Reading a minibinder interface on a Roadblock/LAMTOR2 domain

A phenylalanine projecting from a helix was the landmark of this site on the target, a Roadblock/LAMTOR2 domain-containing protein. A 91-residue minibinder started out with its sheet lying across that ring. All structures and binding outcomes here came from prediction, and none was checked by experiment.

Target sequence: MSRIDQIEQLLKRLVALTPDLEGAILVTLDGLPIASALAGGTDEDRVAAMGAAALATGSRTVSELSRGELEQVLVKGSEGYIVHIAAGREAVLMGISNGLAKLGMILFEMKSTAKELARELA

Starting binder: MSAAERLLAANADLVRTLKERAGIEVFATTHGQVGFAVPRENYSLVEDVFDEALETLDAELIEDDNDIYLYVFDLDDAEATLRRIVAAVTQ

Predicted complex (target, then binder):
């Protein structure tokens, strides 16, 4: 099984096993999708670009305001969360949840998966 | 059934007590750890237990707006932590 197939399986497992997580996508820091587990009809290129921009803005903000290193970017909408976690040094795992999600459970499962993804990318 | 799930099933009375007495949810993660979700209004009951676990065990703390989560990676440590939390909320 190819490295990309293994990455895709990790994303599918994350979404399937994590309550109220509806999609996941792994993107480069330049905003290009590597693999995804997203609903059909989703514009992956646009989602990837938005995720990379959010991470870049967050990273710049914590640096400029002397708040250390960026750990995560959380976007809370009225109908759910969009969570961004680094997967190694060169990729971002994005998760999309509904409003019923327990954010602490989402964060833990995504951090665990991001570590697995980082090992696959290395 | 994972080993974490079996541990929680074997301690179902303690898990139920935590839910009933303090709204604390005890659950198995998808990677075989045990998680404890404590409502923020009840965190003071268990704060010392959580602090000790973070200092002495392989454990991680995560927070959201409503809950504070402790994840304990070793199952023997998780069982001991469960008993300490029960003791703290039943005093």
């Amino acid at each position: 099984m190819s490295r990309i197939d293994q990455i895709e399986q990790l994303l599918k497992r994350l979404v399937a096993l994590t309550p109220d997580l509806e999609g996941a996508i792994l993107v480069t820091l330049d905003g290009l999708p590597i693999a995804s587990a997203l609903a059909g009809g989703t514009d992956e290129d646009r989602v990837a670009a938005m995720g990379a921009a959010a991470l870049a803005t967050g990273s710049r903000t914590v640096s400029e305001l002397s708040r250390g290193e960026l750990e995560q970017v959380l976007v809370k909408g009225s109908e759910g969360y969009i969570v961004h976690i680094a997967a190694g040094r060169e990729a971002v795992l994005m998760g999309i949840s509904n409003g019923l999600a327990k954010l602490g459970m989402i964060l833990f499962e995504m951090k665990s998966t991001a570590k697995e993804l980082a090992r696959e990318l290395a | 059934m994972s080993a974490a799930e079996r541990l929680l099933a074997a301690n179902a009375d303690l898990v139920r007590t935590l839910k009933e007495r303090a709204g604390i949810e005890v659950f198995a993660t998808t990677h075989g750890q045990v998680g404890f979700a404590v409502p923020r209004e009840n965190y003071s009951l268990v704060e010392d237990v959580f602090d000790e676990a973070l200092e002495t065990l392989d454990a991680e703390l995560i927070e959201d707006d409503n809950d504070i989560y402790l994840y304990v990676f070793d199952l023997d440590d998780a069982e001991a932590t469960l008993r300490r939390i029960v003791a703290a909320v039943t005093q």

Every mutation was in the binder, and each mutant was compared with the parent sequence, meaning the best design up to that point.

F27I replaced a ring on the binder's first strand that rested against target M105. The mutant was predicted to bind more loosely and was dropped. Isoleucine still reached M105, so the broader aromatic face probably fitted the methionine better.

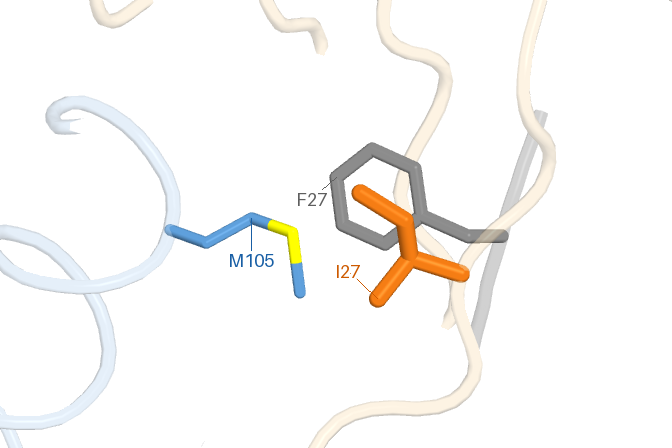
F27I beside target M105, with the old side chain gray, the new one orange and target residues blue. Here and below, any dashes link polar atoms that lie close in one sampled model; the description keeps to bonds found in a majority of the models.

F73D changed a loop residue that leaned on the landmark ring, target F108. This was expected to lower affinity, and the parent stayed. Aspartate made no lasting contact, as one might anticipate for a short, charged group offered to a hydrophobic surface.

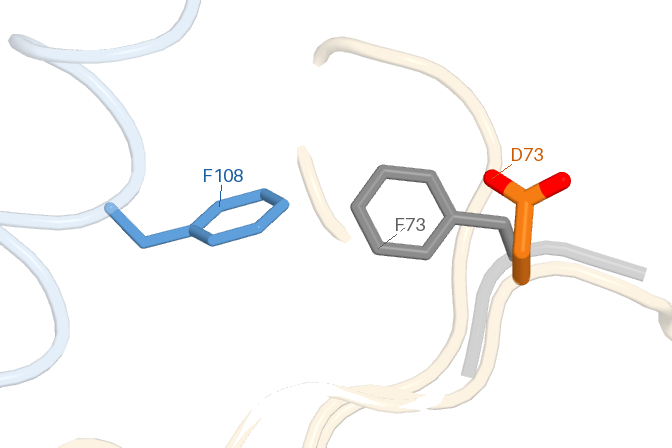
F73D with target F108.

D67Y altered a fourth-strand aspartate that only grazed target K102. The prediction was affinity-enhancing, and D67Y joined the parent sequence. Tyrosine lay against K102, plausibly using its ring to cover the lysine's hydrocarbon stem. That apparently outweighed the loss of a hydrogen bond between binder H31 and target E109.

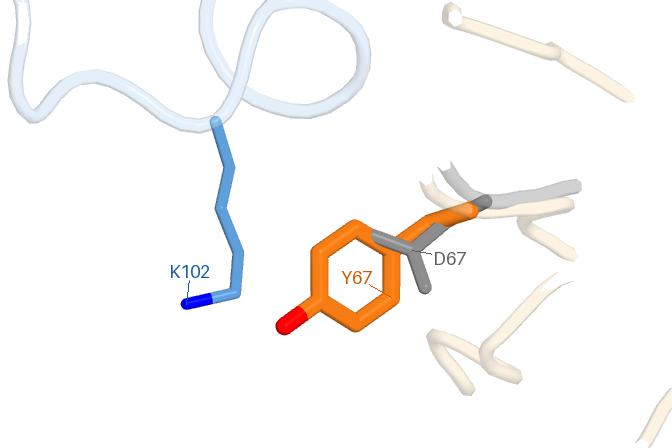
D67Y with target K102.

Q33E put a charge on a second-strand residue touching target F108. The computed verdict was essentially unchanged binding, and the mutation was not kept. Glutamate made the same contact, suggesting that shape mattered more here than the amide did.

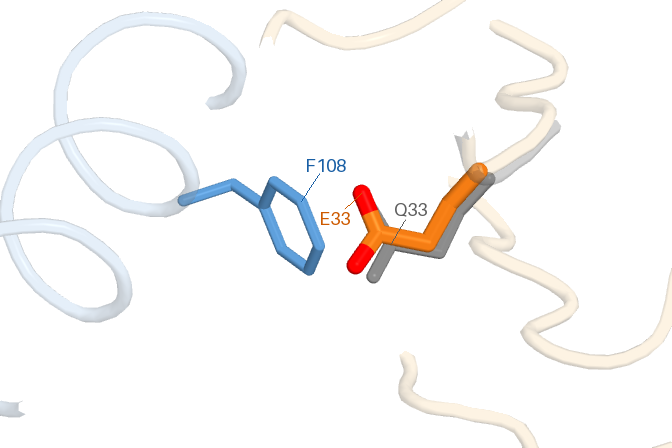
Q33E with target F108.

D64L/D65E/F73L changed three loop residues. Binder D64 had touched target L103 and hydrogen-bonded to the backbone of L103 and G104, binder D65 had formed a salt bridge with target K76, and binder F73 had met target F108. The result was modelled as a far looser binder than the parent and was discarded. No reliable bound arrangement emerged. Leucine cannot accept hydrogen bonds from the start of a helix as aspartate can, which is a plausible cause, although no mutation was isolated.

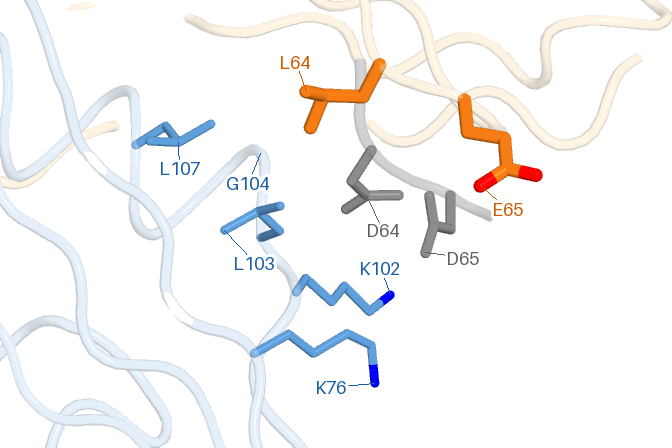
D64L and D65E with target K76, K102, L103, G104 and L107.

F27A/D64L combined the same replacement of the backbone-binding aspartate with removal of the ring beside target M105. With both applied, predicted binding was sharply reduced, so the parent stood. The complex was too uncertain to read contacts from. D64L was again a suspect, but lost packing on the methionine could also have contributed.

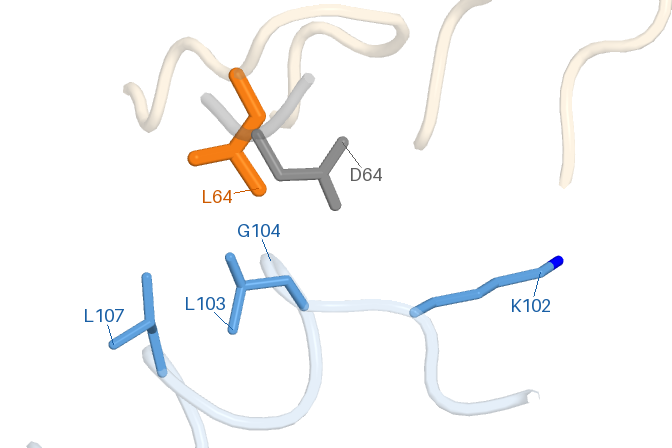
D64L with target K102, L103, G104 and L107.

T30R/H31E/Y71V involved two patches. Binder T30 had touched target L17 and hydrogen-bonded to target R13 and E109, while binder H31 bonded to target E116. Binder Y71 had contacted target F108 and bonded to the backbone of target G104. As for the combination, it was predicted to bind more loosely and was set aside. The arginine gained salt bridges to target E109 and E116 but sat near positive R13, and the new glutamate sat near negative E116. Valine kept the F108 contact without the hydrogen bond, and binder D65 lost its salt bridge. Repulsion and lost contacts may together have outweighed the gains.

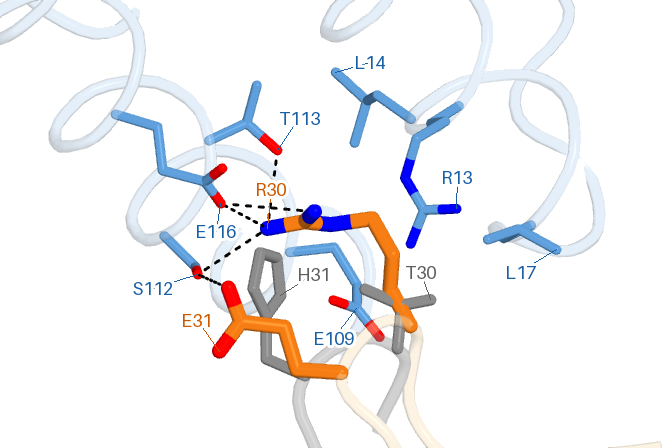
T30R and H31E with target R13, L17, E109, S112 and E116 among the residues drawn.

A3R changed a residue on the binder's first helix with no persistent target contact. It was expected to leave affinity about intact, and the parent was retained. Arginine found no partner either, presumably because it lay too far from the interface.

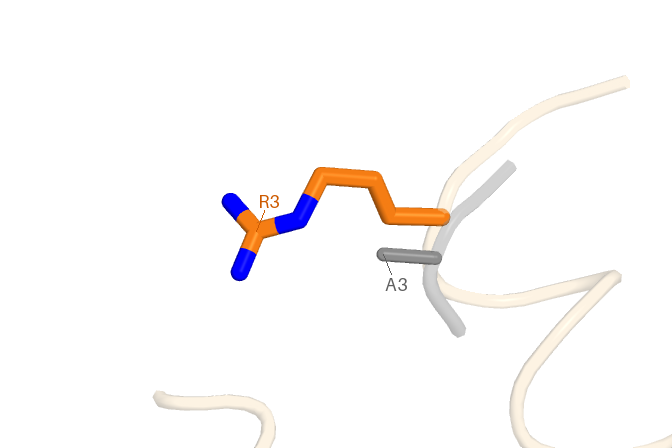
A3R, with no target residue near enough to draw.

E25K reversed the charge of a first-strand residue salt-bridged to target K102. It came out as affinity-reducing in the prediction and was dropped. The new lysine held no steady contact, consistent with the loss of a useful charge pair.

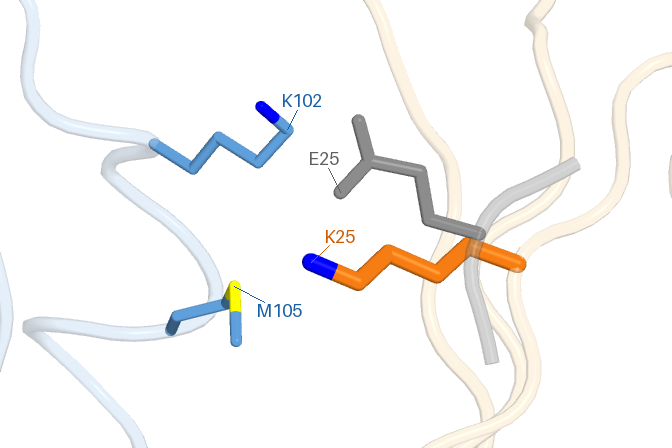
E25K with target K102 and M105.

A3R/T30I/Y71F revisited the remote helix position, the threonine beside target R13, L17 and E109, and the tyrosine beside target G104 and F108. The modelled verdict was improved binding, and all three mutations entered the parent sequence. Isoleucine nestled against target R13, L14, L17 and E109 while keeping the backbone hydrogen bond to E109. Phenylalanine stayed on F108 without the bond to G104. Since A3R alone had been neutral, the gain probably came from the other two, perhaps through fuller hydrophobic packing, but their shares could not be separated.

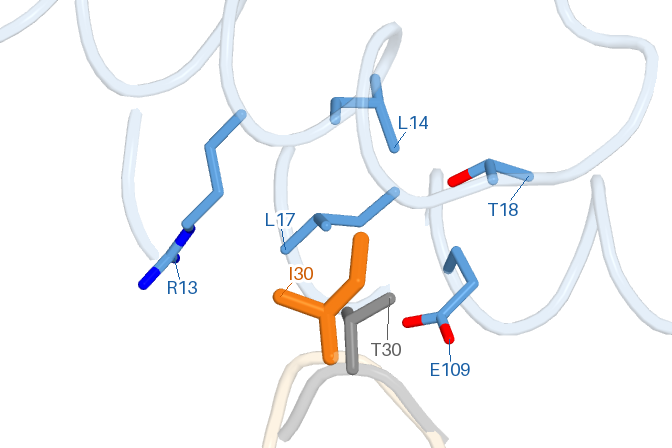
T30I with target R13, L14, L17, T18 and E109.

I30H/Y69Q/F73L replaced that isoleucine, a tyrosine lying on target K102 and G104, and the loop ring against target F108. This mutant was computed to be a much looser binder than the parent and was discarded. It had no dependable docked position. Polar replacements at two packing sites and a smaller side chain at the third could all have played a part.

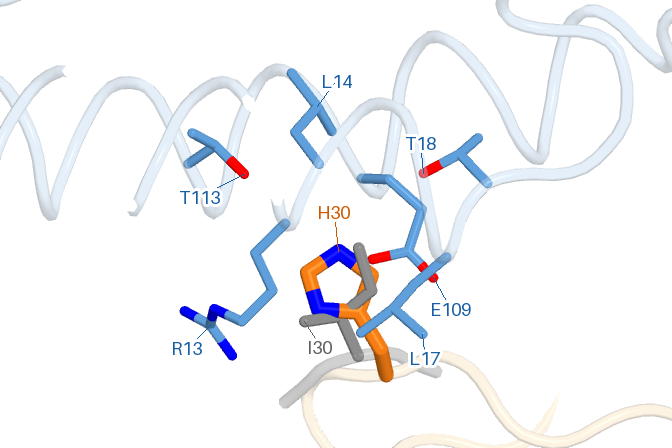
I30H with target R13, L14, L17, T18, E109 and T113.

E25D/T29K/F71L shortened the acid paired with target K102 and changed two strand residues touching target F108. With these in place, predicted binding fell steeply, and the parent stayed. The binder could not be placed with confidence. A long, charged lysine may have been hard to fit beside F108, though the shorter acid and the lost ring were also candidates.

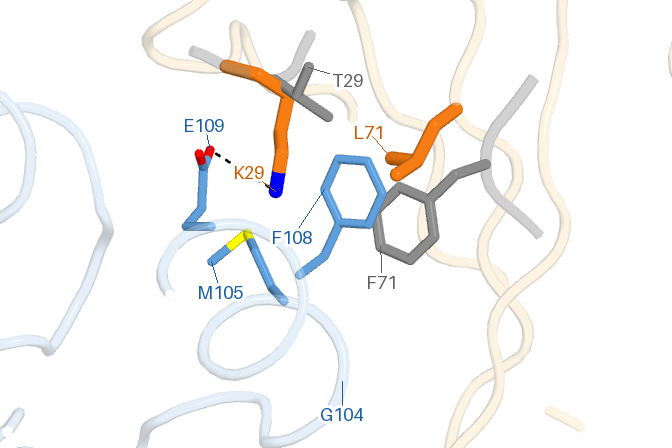
T29K and F71L with target G104, M105, F108 and E109.

T29N/D64N/F73M altered two neighbours of target F108 and neutralized the aspartate bonded to the backbone of target L103 and G104. This one was predicted to bind far more loosely and was dropped. No trustworthy complex was available to explain why. Asparagine can still accept hydrogen bonds but lacks the charge that suits the start of a helix, and packing around F108 may have suffered too.

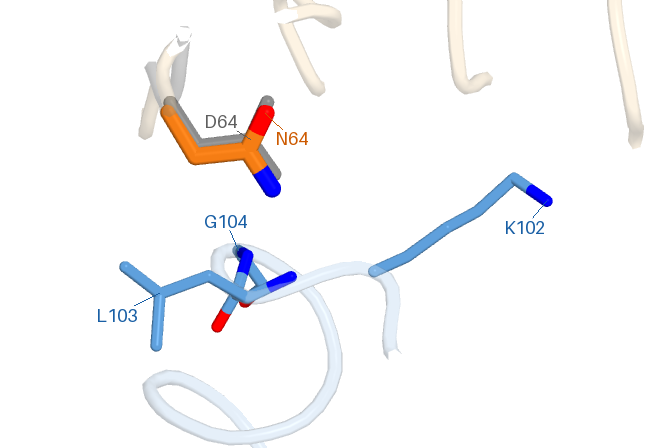
D64N laid onto the parent's pose, with target K102, L103 and G104.

H31K/T90N replaced a histidine that hydrogen-bonded to target R13 and E116 and touched target S112, along with a third-helix threonine that had no steady contact. The pair was expected to raise affinity, and both were carried forward. Lysine lay against target E116, while asparagine remained without a partner. A positive charge near that glutamate may have helped, but it also sat close to target R119, so the contacts did not clearly explain the gain.

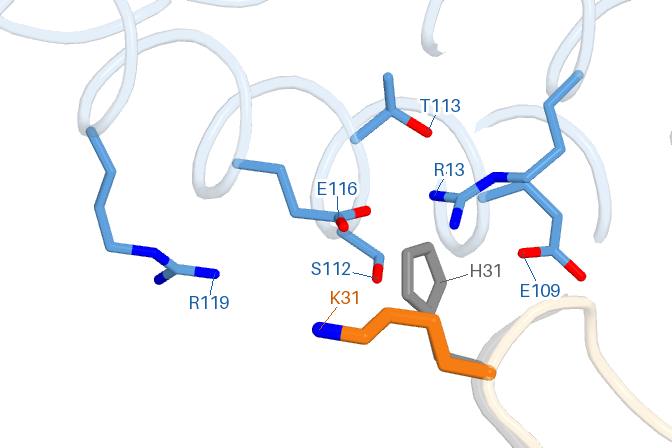
H31K with target R13, E109, S112, T113, E116 and R119.

A37L/E60Y/D64P enlarged an alanine that brushed target K102 and a glutamate that brushed target F108 and K111, and replaced the backbone-binding aspartate. The mutant was classed as strongly affinity-reducing in the model and was not kept. Its placement on the target was uncertain. Proline would remove the side-chain hydrogen bonds and constrain the loop, though crowding from the other two mutations was also possible.

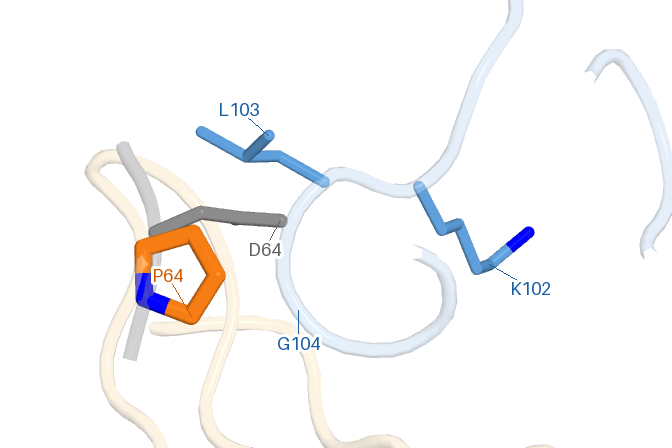
D64P laid onto the parent's pose, with target K102, L103 and G104.

T29N alone changed the first-strand threonine against target F108. The predicted verdict was greatly reduced binding, and the parent stood. No convincing bound structure remained. Threonine's compact, branched shape and methyl group probably suited both the strand and the neighbouring ring. This mutation could by itself have accounted for the T29N/D64N/F73M result, leaving the effects of its companions unknown.

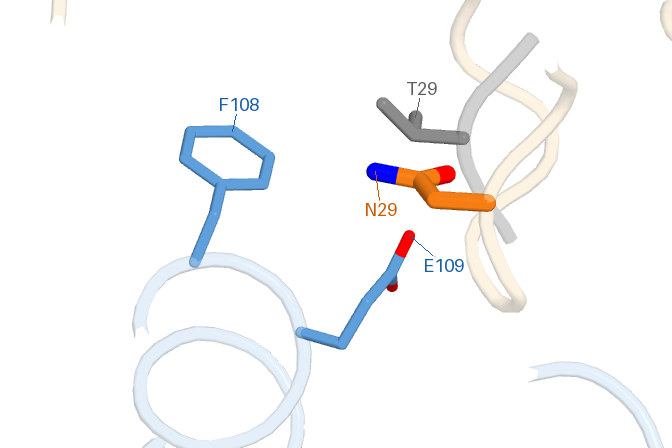
T29N with target F108 and E109.

The best design overall carried A3R/T30I/H31K/D67Y/Y71F/T90N. It was predicted to bind far better than the starting binder, with a confidently modelled interface.

Final binder: MSRAERLLAANADLVRTLKERAGIEVFATIKGQVGFAVPRENYSLVEDVFDEALETLDAELIEDDNYIYLFVFDLDDAEATLRRIVAAVNQ

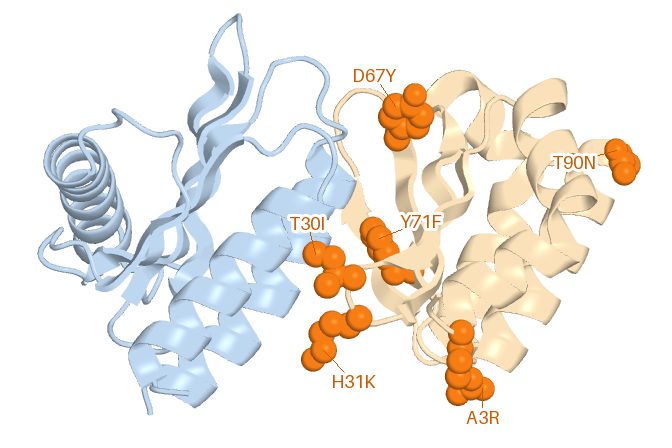
The final complex, with the target pale blue, the binder pale orange and side chains that differ from the start as orange spheres.

The predictions favored surrounding target F108 with binder T29, I62, F71 and F73, with either glutamine or glutamate tolerated at 33. They also favored a binder aromatic at 27 for target M105, and glutamate at 25 plus tyrosine at 67 for target K102. Isoleucine at binder position 30, against target L14 and L17, and lysine at 31, beside target E116, were supported only in combination with other mutations. Binder D64 looked worth keeping for its bonds to the target backbone, since every mutant lacking it fared far worse, although none changed it alone. The clearest things to avoid in the binder were asparagine at 29, aspartate at 73, lysine at 25 and loss of the ring at 27.